Scientist: One leucine on the target has both antibody chains gathered around it. The target is a DUF2789 domain-containing protein from Rhodocyclales, and the binder is an Fv, numbered sequentially along each chain.

Target: MEAQTHSMASLFAQLGLPATPADIDNFIAERRHLCQGITICDAPFWTEMQRRFLKEGIILDADWTGVIDQLNARLSG

Starting design: VH: EVKLVESGGDLVKPGGSLKLSCAASGFTFSDFTMSWVRQTPDKRLEWVATILALGLNTYYPDSVKGRFTISRDNAKNTLYLQMSSLKSEDTAMYYCARTDREPPLTFDYWGQGTTVTVSS VL: DIELTQSPSSLTVTAGEKVTMSCKSSQSLYSKHFGKNQLTWYQQKPGQPPKLLIYWASTRHSGVPDRFTGSGSGRDFTLTISSVQAEDLAVYYCQNTAKAPLTFGAGTKLELK

Colleague: That is Leu60, on a largely helical site. Binder residues are labelled heavy or light, and the rest are the target's. Every structure and binding effect here comes from computer prediction, not measurement.

Scientist: What about heavy L54V with heavy Y59L? In CDR-H2, heavy Leu54 rests on Met49, and heavy Tyr59 on Leu60 and Asp61.

Colleague: The pair is predicted to diminish binding. The valine touches Met49 and Phe53, but the new leucine misses Asp61, and framework residue heavy Trp47 leaves Leu60. Losing the ring's reach may be the cost.

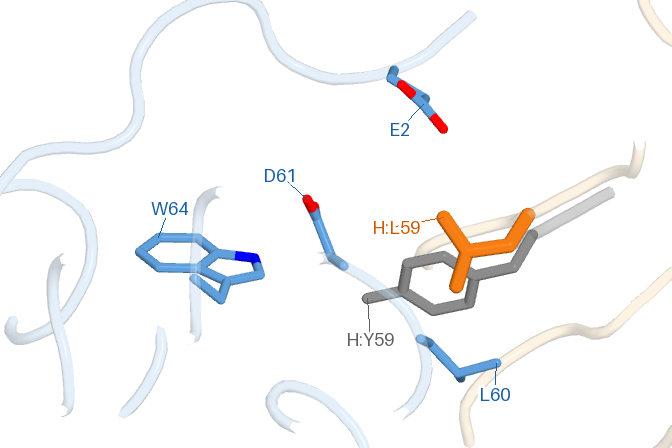
Heavy Y59L near target Leu60 and Asp61, with the old side chain gray, the new one orange and target residues blue. Only one of the repeated predictions is pictured each time, with dashes for its possible hydrogen bonds; the text goes by what most predictions agree on, which may be fewer bonds.

Scientist: Take heavy T99V, heavy R101P and light G35R. In CDR-H3, heavy Thr99 grazes Glu56 and heavy Arg101 sits near Arg52. Light Gly35, in CDR-L1, has no lasting contact.

Colleague: This mutant is predicted to boost binding and becomes the best design so far. The proline packs against Arg52, light Arg35 meets Thr39, and the valine still grazes Glu56. Removing repulsion between arginines is a plausible reason, though the mutations aren't separated.

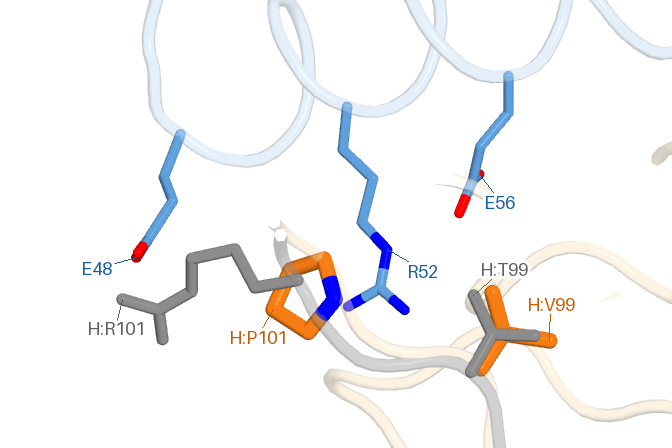
Heavy R101P and T99V with target Arg52 and Glu56.

Scientist: And heavy T33I with heavy D100W? Heavy Thr33, in CDR-H1, packs on Glu56 and hydrogen-bonds to it, while heavy Asp100 stays off the target.

Colleague: They are predicted to diminish binding sharply. Isoleucine touches Glu56 but has no hydroxyl for the bond. The tryptophan finds no partner, heavy Pro101 leaves Arg52, and heavy Pro104 leaves Lys55. Both the missing bond and a disturbed CDR-H3 could contribute.

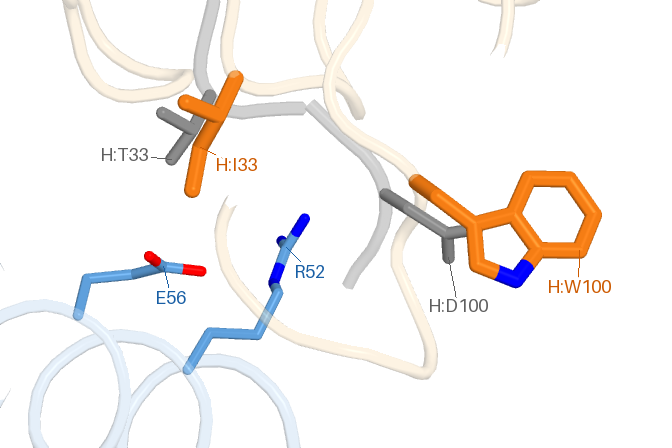
Heavy T33I and D100W with target Arg52 and Glu56.

Scientist: Suppose that threonine facing Glu56 changes through heavy T33S, alongside light K36R, where the lysine has no regular contact.

Colleague: A boost in binding is predicted, making this the best design so far. Serine keeps the Glu56 bond, and the arginine stays clear. Heavy Thr50 now meets Leu60, heavy Leu54 reaches Phe53, and heavy Tyr59 hydrogen-bonds to Asp61. Dropping a methyl while keeping the hydroxyl may let CDR-H2 settle closer.

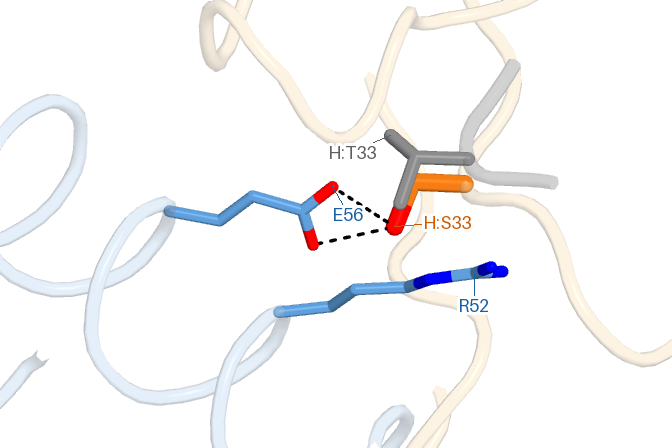
Heavy T33S with target Arg52 and Glu56.

Scientist: How do heavy D31E, heavy A53L and light T97L fare? Heavy Asp31 bonds to Arg52 through backbone, heavy Ala53 brushes Met49, and light Thr97 brushes Ile59.

Colleague: Together they are predicted to diminish binding. The Arg52 bond survives, light Leu97 remains marginal, and light Leu102 gains Leu60. Heavy Leu53 packs on Met49, but heavy Leu54 loses Met49 and Phe53, so the added bulk may displace its neighbour.

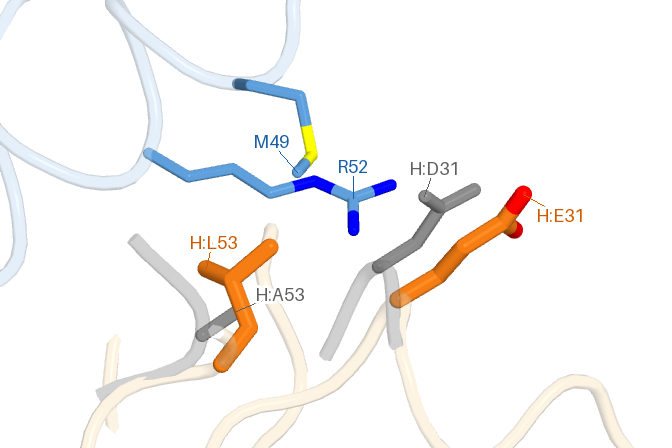
Heavy D31E and A53L with target Met49 and Arg52.

Scientist: Consider heavy L52K and heavy L54I. Heavy Leu52 lies against Phe53 and Glu56, and heavy Leu54 against Met49 and Phe53.

Colleague: The prediction is diminished binding. Isoleucine keeps the same partners, but lysine lies on Phe53 and Leu60 without forming a salt bridge to Glu56. Heavy Trp47 and heavy Thr50 both lose Leu60. A charge probably suits this greasy patch poorly.

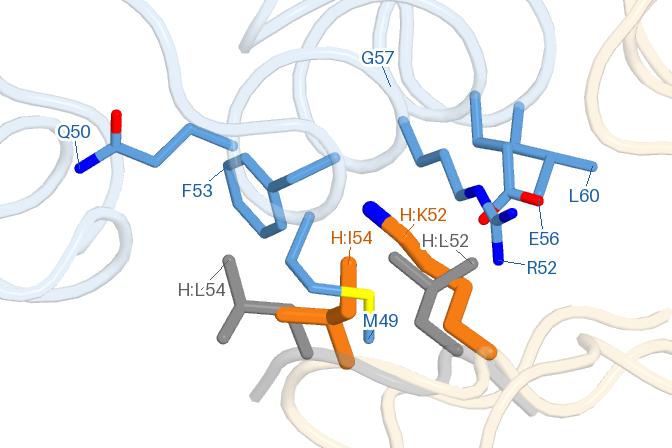
Heavy L54I and L52K with target Met49, Phe53, Glu56 and Leu60.

Scientist: What of heavy P104G and heavy L105P? In CDR-H3, heavy Pro104 covers Lys55 and Ile59, and heavy Leu105 spans Glu56, Ile59 and Leu60.

Colleague: These are predicted to diminish binding greatly. Glycine loses touch, and the new proline reaches only Ile59. Heavy Glu102 gains a backbone bond to Lys55 and light Leu102 meets Leu60, but that apparently cannot replace the central nonpolar packing.

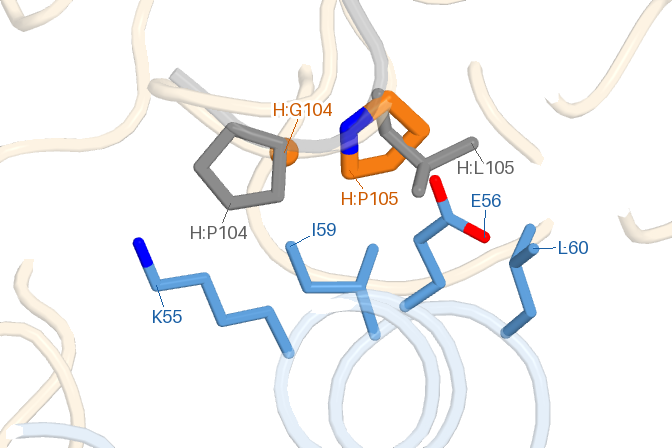
Heavy L105P and P104G with target Lys55, Glu56, Ile59 and Leu60.

Scientist: Then heavy P103G with heavy D108A? Both are in CDR-H3, and neither original residue holds on to the target.

Colleague: They are predicted to boost binding, and this is now the best design so far. Neither replacement makes contact, while heavy Leu54 loses Met49 and heavy Glu102 loses a salt bridge to Lys55. The contacts don't explain the gain, though a change in loop flexibility might.

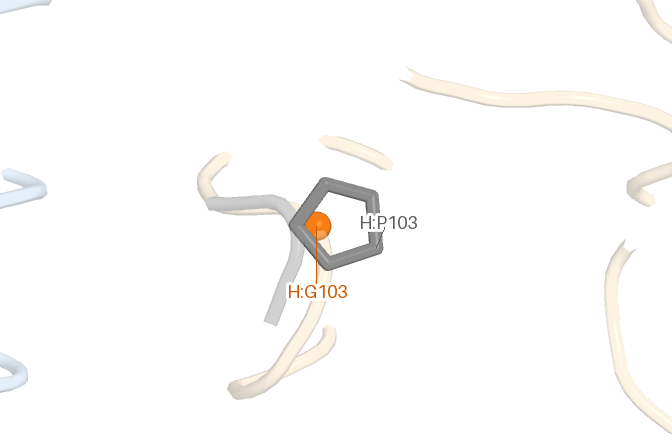
Heavy P103G, with no target residue close enough to draw.

Scientist: What happens with light S31L, Q38M and H61A? Light Gln38 skims Ile59, while light Ser31 and light His61 have no stable contact.

Colleague: Predicted binding is essentially unchanged, so they aren't kept. The leucine skims Ile58 and Ile59, the methionine skims Ile59, and the alanine stays away. Heavy Leu54 regains Met49. Such glancing contacts probably bury little surface.

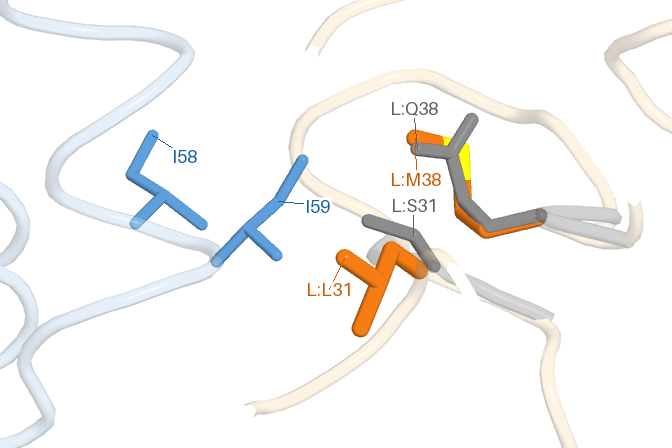
Light S31L and Q38M with target Ile58 and Ile59.

Scientist: And light S31L and Q38M alone, from the same noncontacting serine and the glutamine beside Ile59?

Colleague: Again the prediction is level with the best design so far. The same faint contacts appear, suggesting that light H61A was hiding neither a gain nor a loss.

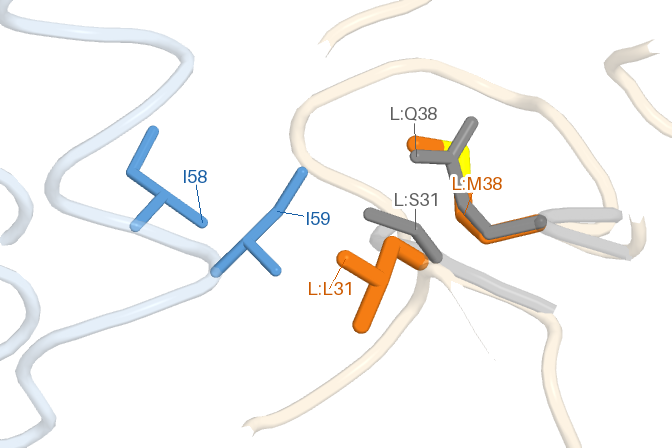
Light S31L and Q38M beside target Ile58 and Ile59.

Scientist: Take heavy Y59F, light H33S and light A100L. Heavy Tyr59 covers Leu60 and bonds to Asp61. Light His33 touches Ile58 and bonds to Asp69. Light Ala100, in CDR-L3, touches Leu60 and bonds backbone to backbone with Ile59.

Colleague: This mutant is predicted to diminish binding severely. Serine keeps the histidine's partners, but phenylalanine loses Asp61 and leucine loses the Ile59 bond, though both still touch Leu60. Heavy Trp47 and heavy Thr50 leave Leu60, and heavy Leu52 leaves Glu56, while heavy Pro101 gains a backbone bond to Lys55. The missing hydroxyl and crowding around Leu60 are both suspects.

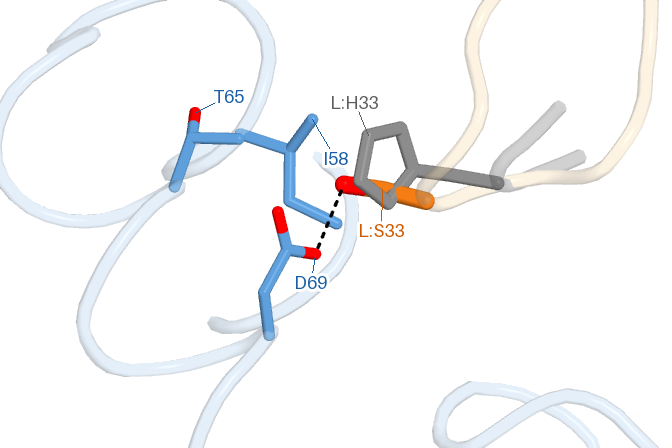
Light H33S with target Ile58, Thr65 and Asp69.

Scientist: How about heavy F32Y, light R35N and light Q38M? Heavy Phe32 leans on Arg52, light Arg35 on Thr39, and light Gln38 just reaches Ile59.

Colleague: No real change in binding is predicted, and none is carried forward. Tyrosine keeps Arg52, methionine skims Ile59, and asparagine lets go of Thr39. That hints that the Thr39 contact is dispensable.

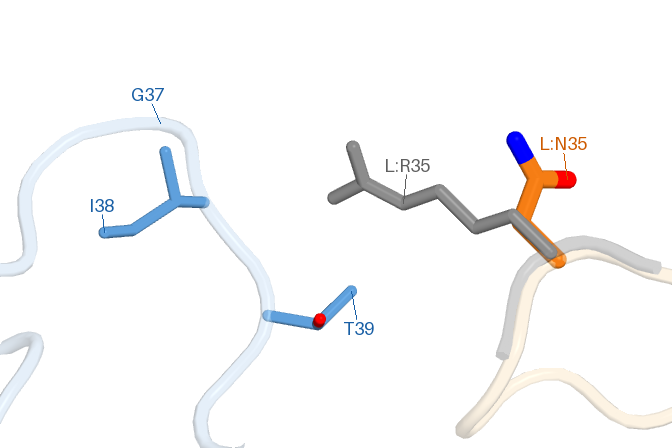
Light R35N with target Gly37, Ile38 and Thr39.

Scientist: And heavy T58L, heavy P104Q and light H33R? Heavy Thr58 has no steady partner, heavy Pro104 sits on Lys55 and Ile59, and light His33 engages Ile58 and Asp69.

Colleague: Binding is predicted to diminish markedly. Glutamine and arginine keep the packing, the former bonding to the Lys55 backbone and the latter forming a salt bridge with Asp69. The leucine touches nothing. However, heavy Asp31 loses Met49, heavy Tyr59 its Asp61 bond, and light Phe34 its contact with Ile59. The longer side chains may shift the overall fit.

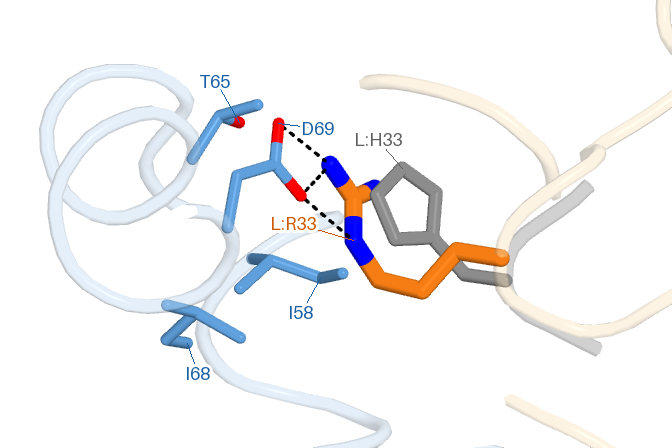
Light H33R with target Ile58, Thr65 and Asp69.

Scientist: What about heavy F32T with heavy L105G? Heavy Phe32 rests on Arg52, and heavy Leu105 on Glu56, Ile59 and Leu60.

Colleague: The pair is predicted to diminish binding steeply. Threonine loses Arg52, and glycine hardly reaches Ile59. Light Leu102 picks up Leu60, but the smaller residues probably leave gaps it cannot fill.

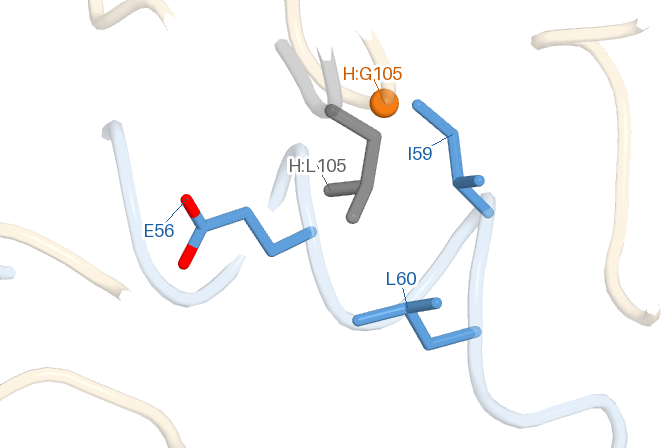
Heavy L105G with target Glu56, Ile59 and Leu60.

Scientist: And heavy T106S with light H61A? Neither heavy Thr106 in CDR-H3 nor light His61 in CDR-L2 engages the target.

Colleague: Predicted binding holds steady, so the best design so far stands. The replacements make no contact either, which likely explains it.

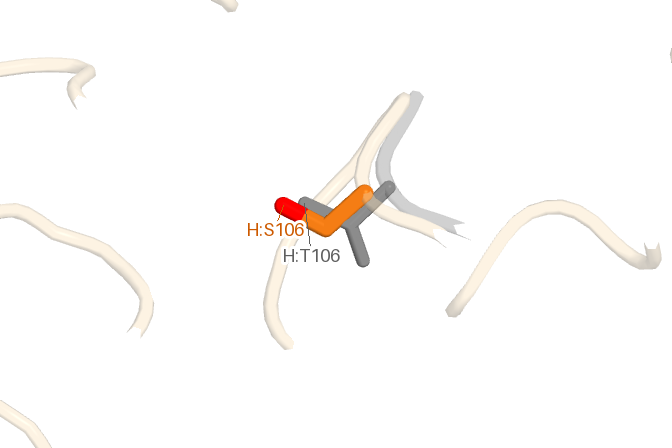
Heavy T106S, with no target residue near enough to show.

Scientist: Which design comes out best overall?

Colleague: The one carrying heavy T33S, T99V, R101P, P103G and D108A, with light G35R and K36R. It is predicted to bind far better than the start, with a confidently modelled interface.

Final design: VH: EVKLVESGGDLVKPGGSLKLSCAASGFTFSDFSMSWVRQTPDKRLEWVATILALGLNTYYPDSVKGRFTISRDNAKNTLYLQMSSLKSEDTAMYYCARVDPEGPLTFAYWGQGTTVTVSS VL: DIELTQSPSSLTVTAGEKVTMSCKSSQSLYSKHFRRNQLTWYQQKPGQPPKLLIYWASTRHSGVPDRFTGSGSGRDFTLTISSVQAEDLAVYYCQNTAKAPLTFGAGTKLELK

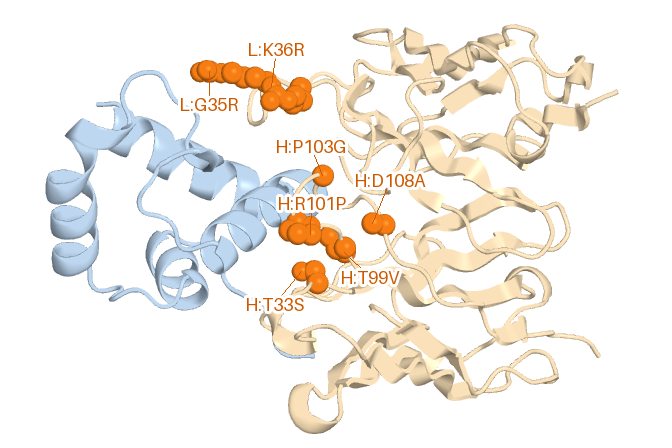
The final complex, with the target pale blue, the binder pale orange and side chains that differ from the start as orange spheres.

Scientist: So what does this target want from a binder?

Colleague: The predictions favor close nonpolar packing from Phe53 to Leu60, supplied by heavy Leu52, Pro104 and Leu105 and light Phe34, with heavy Trp47 and Thr50 against Leu60. They favor a small hydroxyl at heavy 33 for Glu56, tyrosine at heavy 59 for Leu60 and Asp61, and a small residue at light 100, whose backbone bonds to Ile59. Light His33 serves Ile58 and Asp69, while Arg52 suits an aromatic ring at heavy 32 and an uncharged residue at heavy 101.

Since mutations came in groups, each preference is an inference. The predictions argue against positive charge beside Arg52 or Phe53, extra bulk at heavy 53 or light 100, shrinking heavy Leu105, and trading central packing for new polar contacts.